Mutations in a minibinder against a MafI family immunity protein

The target is a MafI family immunity protein from Actinomycetes, or possibly one domain of it.

Target sequence: MDAVEYTAEIKELLEESLISTPSVAVDVRDLLVAGEFSLAFDTMCSWIYEDELPISSDFYERLVRLSEDLGSHDLITLMHELVTG

Starting binder sequence: YEEYRMLRKLEKILEEVDEGDPSDKELDKYQKEIRKILKAIKKKSEEADDEDDKEFYAYLRFFARRLYRRIQDKRREFRRERRRRRRRRRRR

A model of the two together, with the target as the first chain:
């Protein structure tokens, strides 16, 4: 994936997430502008996990694929517990 | 010289995070500062012609990324503590 593809995918996941804190969305987008795709991904995942926000199996599979591409693995195994449906 | 100021600022934030007892609000402020530094590093790295300068900016970026993640870990601890307090206040 290139920078444009990372930005688009992370923005799409952020919009589909149940993250309701506006400052988190701003922080994630700010990191994408800085070209920090791994940091943006980790930030988004951290807030989803700590707020225990449910995610679909499709959403989780997209997180897994992106985590492998970015090398960002910290929370992904743990986030499986958030999958509904 | 600009690069040196960025490094000093990152080192000061690291000291406060590791040795201070920062609140979640202070940690948020530090992360905002680091994002500004990351944007500046990106711009200056793209403008740099000299390979030594590029290597220095790569080092600064690596430092800033690690510090940002360390702060995020601490903020996760605050969120866990808030959930524990909320659960303890509930009368059952």

All structures and outcomes here come from a structure prediction model, and none has been measured in an experiment.

The first variant carries Arg61Trp, in the binder's third helix, where the arginine forms a salt bridge with target Glu36. It comes out behind the starting design in the prediction. Tryptophan hydrogen bonds to Glu36 and rests against it, while binder Lys39 and Lys42 lose contact with target Ala34 and Gly35, respectively. A neutral ring probably cannot replace a positive charge beside this carboxylate.

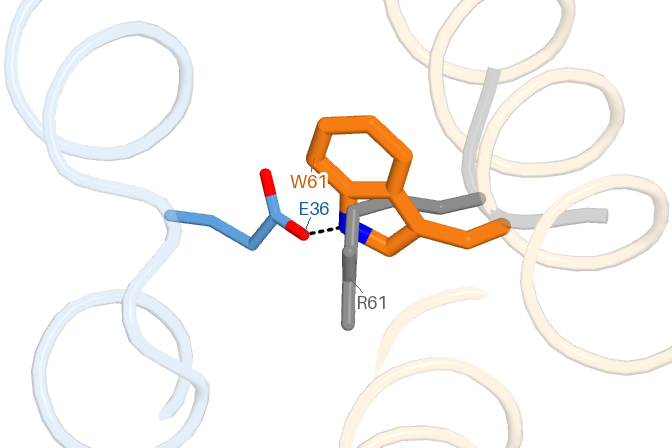
Arg61Trp beside target Glu36, with the old side chain in gray, the new one in orange and the target residue in blue. Here and below, any dashes link polar atoms that lie close in one sampled model; the text follows the consensus of the predictions, so the two can differ.

Arg76Ser changes a third-helix arginine that only grazes target Ser46, Glu50 and Leu75. The prediction puts this variant ahead, and it becomes the best design so far. The serine hydrogen bonds to Ser46 and sits against Glu50. Binder Gln72 shifts its hydrogen bond from target Thr43 to Ser46, and binder Lys42 loses touch with target Gly35. A small polar side chain may let the helix settle more comfortably over Ser46.

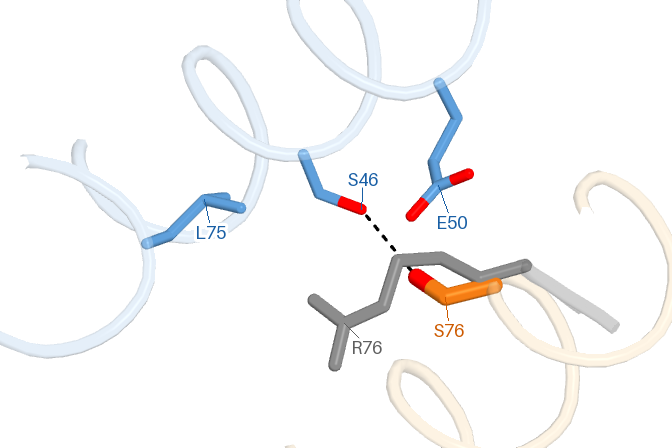
Arg76Ser with target Ser46, Glu50 and Leu75.

With Ser76 carried forward, Arg83Ala alters a residue farther along the same helix. The arginine forms salt bridges with target Glu50 and Glu52 and a hydrogen bond to the Glu50 backbone. This variant falls behind the best design so far. Alanine makes no lasting contact with the target, which suggests that these acids are better served by a long, positive side chain.

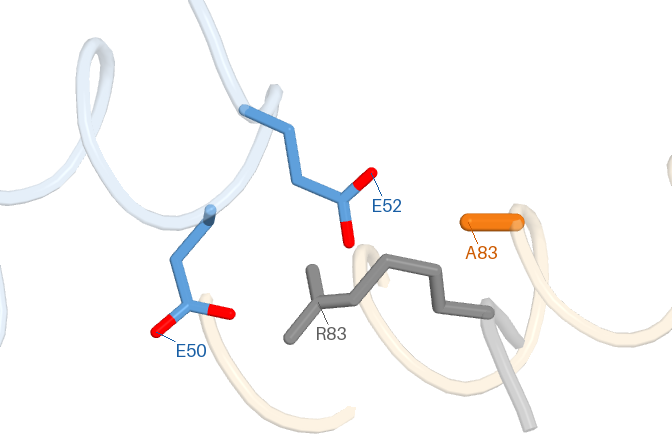
Arg83Ala with target Glu50 and Glu52.

Gln72Leu replaces the third-helix glutamine that touches target Ser46 and hydrogen bonds to it. The two designs come out about level, and glutamine stays. Leucine lies against target Asp42, Thr43 and Ser46, so broader packing may make up for the missing hydrogen bond.

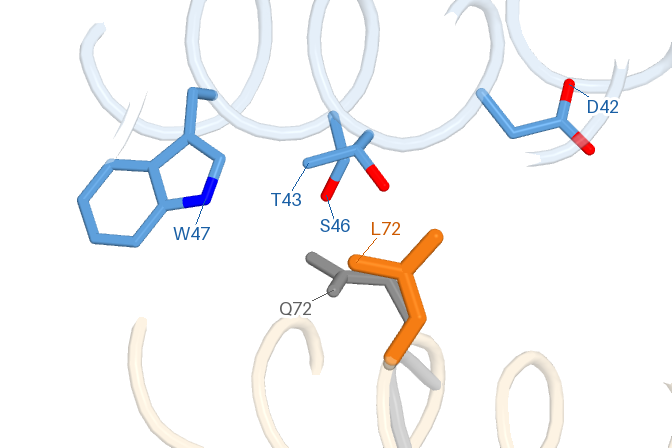
Gln72Leu among target Asp42, Thr43, Ser46 and Trp47.

In a binder loop, Ser23Thr changes a residue with no persistent target contact. The prediction is essentially unchanged, and the mutation is not kept. Threonine does not engage the target either, although binder Arg80 gains packing against target Glu50. A conservative change away from the interface plausibly matters little.

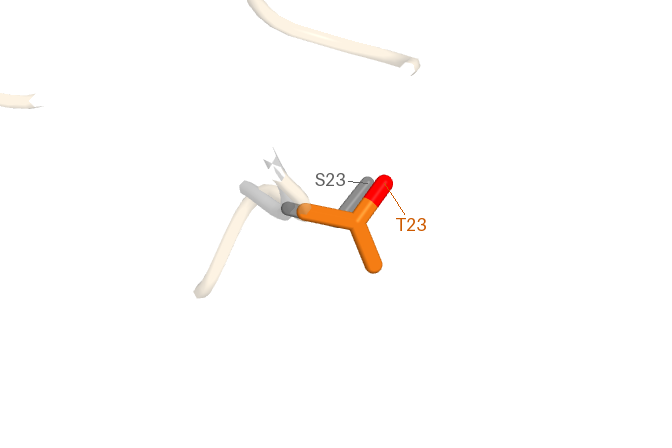
Ser23Thr in the binder, with no target residue near enough to be drawn.

Leu38Tyr sits in the binder's second helix, where the leucine rests against target Glu36. This variant comes out far behind. The model cannot place it on the target with confidence, so there are no reliable new contacts to read. One possibility is that a larger side chain with a polar tip does not fit the space leucine occupies.

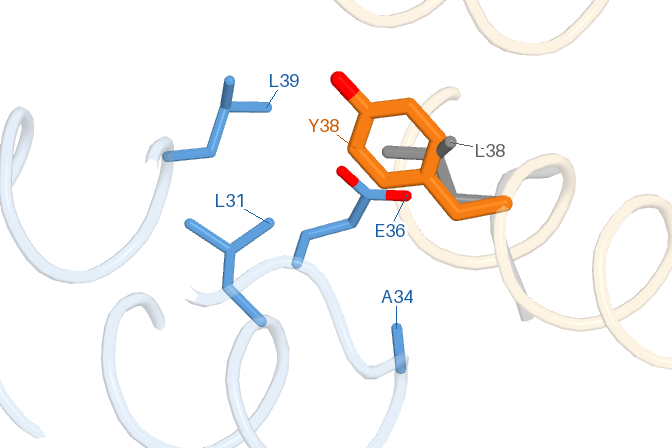
Leu38Tyr with target Leu31, Ala34, Glu36 and Leu39.

Asp28Leu, also in the second helix, replaces an aspartate lying close to another negative charge, target Asp27. In the prediction it trails the best design so far by a wide margin. Leucine hardly reaches Asp27, and binder Gln72 loses its hydrogen bond and packing with target Ser46. Removing a repulsion would ordinarily help, and the local contacts do not explain the result.

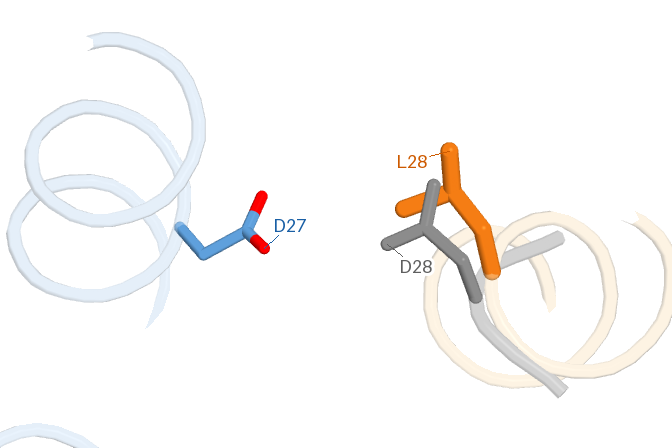
Asp28Leu beside target Asp27.

Arg65Gln changes a third-helix arginine that forms a salt bridge with target Glu36 and lies against both it and target Leu39. The variant comes out ahead, so Gln65 joins Ser76 in the best design so far. Glutamine still packs against Glu36 and now hydrogen bonds to it. Since binder Arg61 already pairs with that carboxylate, a shorter neutral donor may suit the site better than a second positive charge.

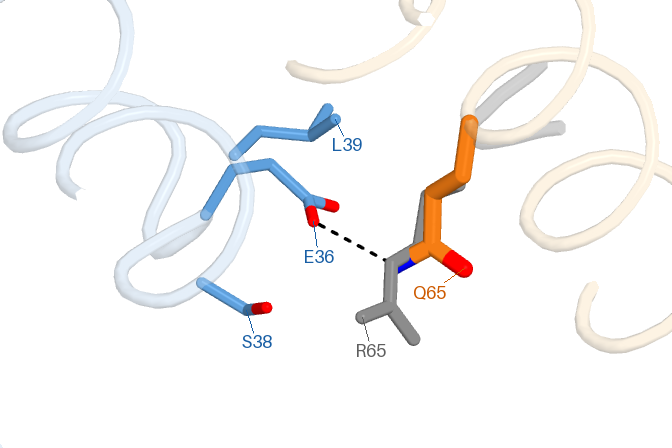
Arg65Gln with target Glu36, Ser38 and Leu39.

On this background, Leu38Arg swaps the second-helix leucine touching target Glu36 for a positive residue. It lands far behind in the prediction, and the model finds no dependable arrangement for the complex. Taken with the tyrosine result, this suggests that the position needs a compact nonpolar side chain, even with an acid nearby.

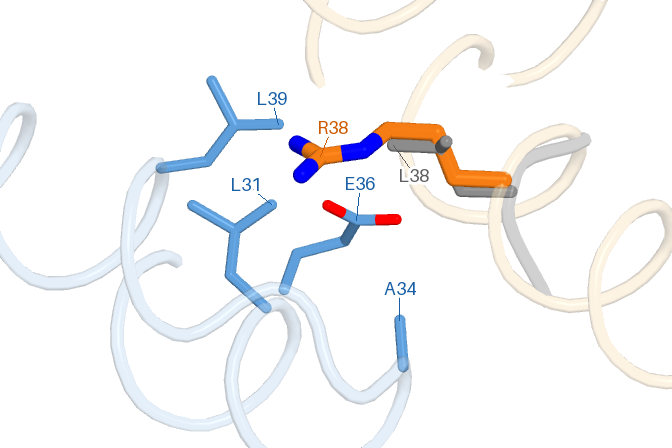
Leu38Arg laid onto the earlier design's pose, with target Leu31, Ala34, Glu36 and Leu39.

Arg61Tyr returns to the binder arginine that forms a salt bridge with target Glu36. The prediction places this variant far behind the best design so far. Like tryptophan, tyrosine touches Glu36 and hydrogen bonds to it. With glutamine now at binder position 65, the mutation removes the only salt bridge to Glu36, which may account for the size of the drop.

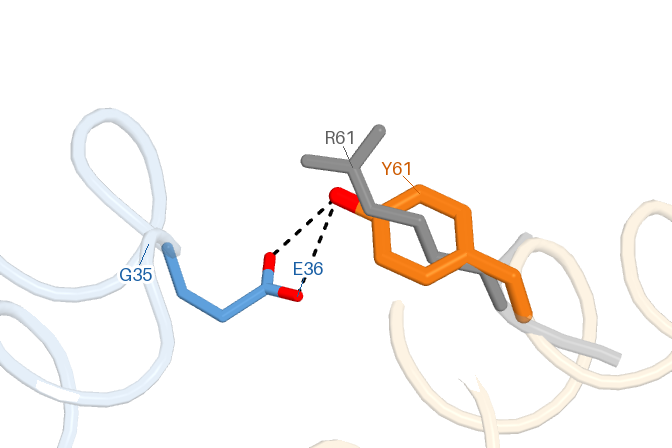
Arg61Tyr with target Gly35 and Glu36.

Arg61His puts a smaller ring in place of the same arginine paired with target Glu36. It comes out behind, and arginine stays. Histidine also offers Glu36 a hydrogen bond and packing, but it is mostly uncharged at neutral pH. All three replacements keep contact and lose the salt bridge, pointing to charge as the likely requirement.

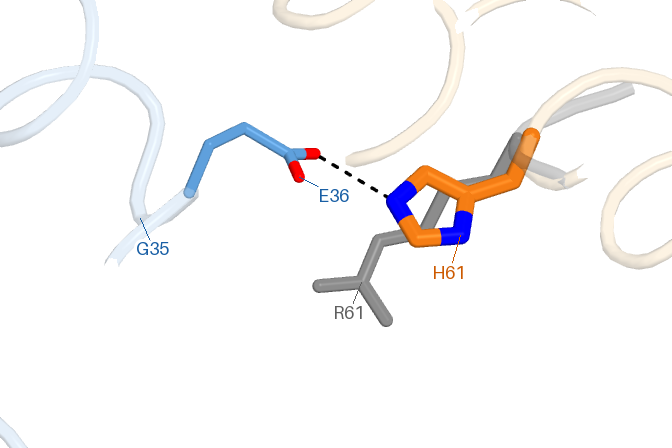
Arg61His with target Gly35 and Glu36.

Gln72Ile brings a branched, nonpolar side chain to the binder position where glutamine hydrogen bonds to target Ser46. The result is roughly a tie, and the mutation is not carried forward. Isoleucine leans on target Asp42 and Thr43, while binder Arg75 loses contact with target Trp47. As with leucine, new packing seems to offset what is given up.

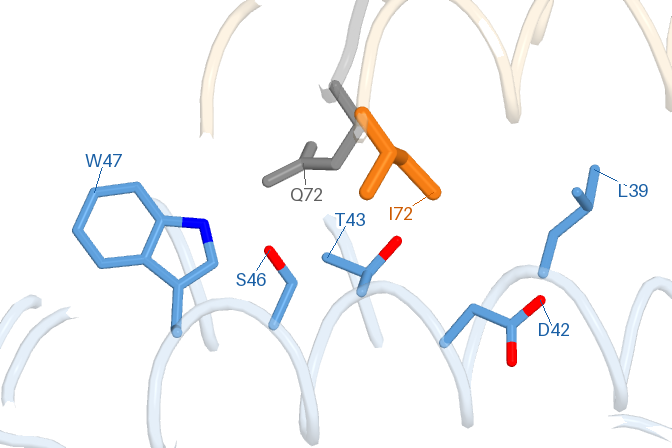
Gln72Ile among target Leu39, Asp42, Thr43, Ser46 and Trp47.

Arg80Ile replaces a third-helix arginine that lies against target Glu50 and forms a salt bridge with it. The variant finishes behind the best design so far. Isoleucine has no stable contact with the target, and binder Arg75 comes away from target Trp47. The likely cost is the loss of both the reach and the charge needed to meet Glu50.

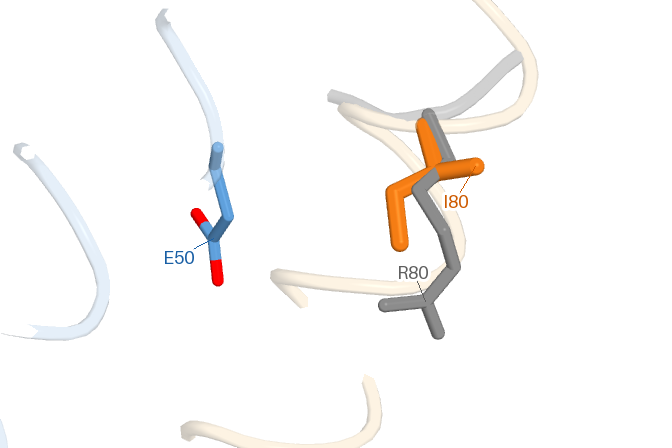
Arg80Ile beside target Glu50.

Tyr68Lys changes the third-helix tyrosine that rests on target Leu31 and Leu39. This one comes out far behind, with the binder's placement on the target left uncertain. The two leucines offer a nonpolar patch on a largely acidic surface, and a broad aromatic ring probably covers it much better than a flexible, charged lysine.

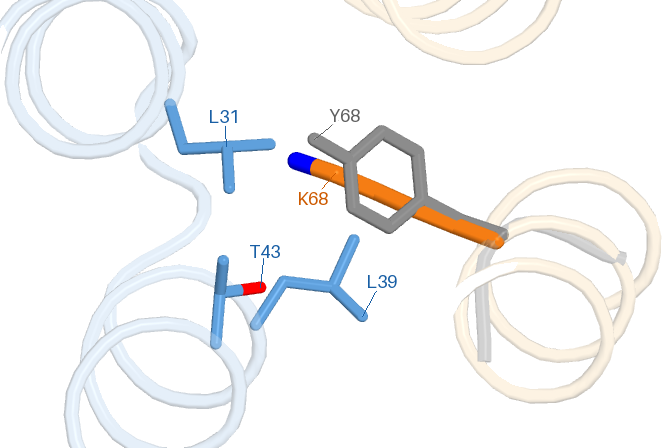
Tyr68Lys laid onto the earlier design's pose, with target Leu31, Leu39 and Thr43.

Near the binder's C-terminus, Arg87Leu replaces an arginine that forms a salt bridge with target Glu52. The prediction hardly moves, and arginine is retained. Leucine makes no consistent target contact, so this outlying salt bridge appears dispensable, perhaps because binder Arg83 also pairs with Glu52.

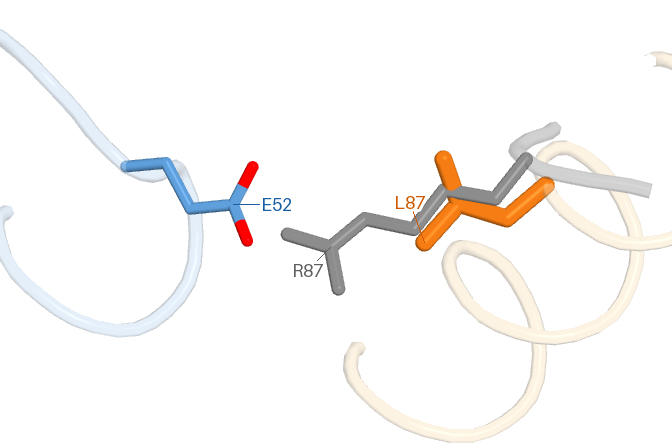
Arg87Leu beside target Glu52.

Ser76Arg restores the binder's original residue where serine hydrogen bonds to target Ser46 and touches target Glu50. The reversal comes out behind. Arginine keeps contact with Glu50, but the hydrogen bonds to Ser46 from binder positions 72 and 76 both disappear, as does the packing of binder Arg75 against target Trp47. This supports the idea that a small residue here helps its neighbors reach the target.

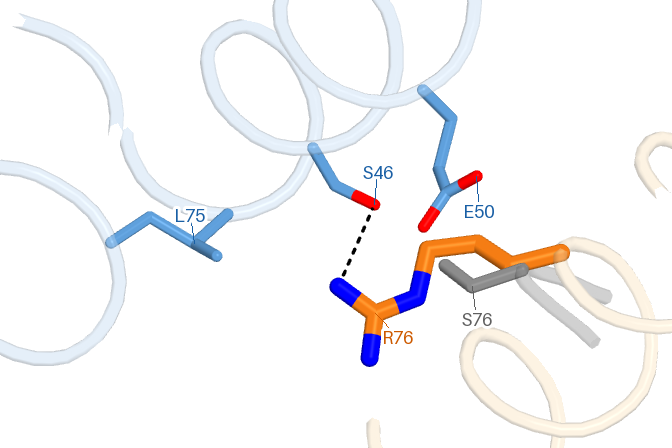
Ser76Arg with target Ser46, Glu50 and Leu75.

Arg35Ile changes a second-helix arginine that lies against target Asp27, Asp30 and Leu31 and forms salt bridges with both aspartates. The variant moves ahead in the prediction and is kept. Isoleucine touches the same three residues. Binder Lys32 gains a salt bridge with Asp27 and a hydrogen bond to target Ser23, and binder Lys39 gains packing against Asp30. Isoleucine may be a better partner for Leu31, while the flanking lysines take care of the acids.

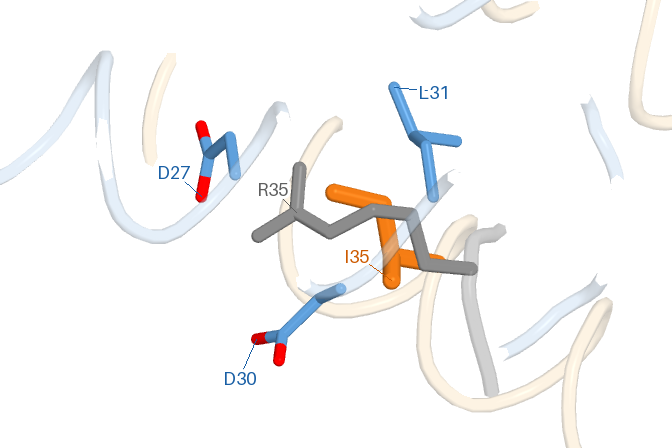
Arg35Ile with target Asp27, Asp30 and Leu31.

The best design overall combines Arg35Ile, Arg65Gln and Arg76Ser. It comes out far ahead of the starting design in the prediction, and its interface is modelled with confidence.

Final binder sequence: YEEYRMLRKLEKILEEVDEGDPSDKELDKYQKEIIKILKAIKKKSEEADDEDDKEFYAYLRFFAQRLYRRIQDKRSEFRRERRRRRRRRRRR

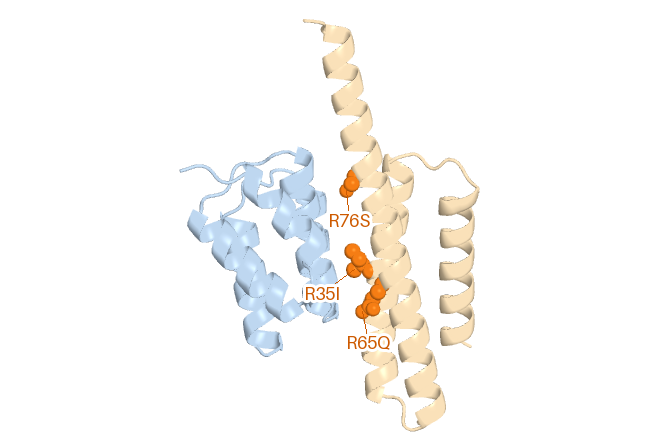
The whole final complex, with the target in pale blue, the binder in pale orange and the side chains changed by Arg35Ile, Arg65Gln and Arg76Ser as orange spheres.

Against this target, the predictions favor two binder helices that put positive charge at particular points on an acidic face. Arginine is preferred at binder position 61 for target Glu36, at 80 for target Glu50 and at 83 for target Glu52, while binder Lys32 and Lys39 pair with target Asp27 and Asp30. More charge is not always better, since each retained mutation removes an arginine. The model prefers nonpolar isoleucine at binder position 35 beside target Leu31, neutral glutamine at 65 beside target Glu36, and small, polar serine at 76 beside target Ser46.

The predictions also favor keeping the binder's compact Leu38, its aromatic Tyr68 over target Leu31 and Leu39, and, for unclear reasons, its Asp28. Binder position 72 accepts glutamine, leucine or isoleucine, and positions 23 and 87 tolerate the one change tried at each. Binder Lys42, Arg69, Arg75 and Arg79 also contact the target, but like Lys32 and Lys39 they are untested. The changes to avoid in the binder, on this computed evidence, are larger polar or charged residues at 38, lysine at 68, leucine at 28, aromatic rings at 61, arginine at 76, and shorter nonpolar side chains at 80 and 83.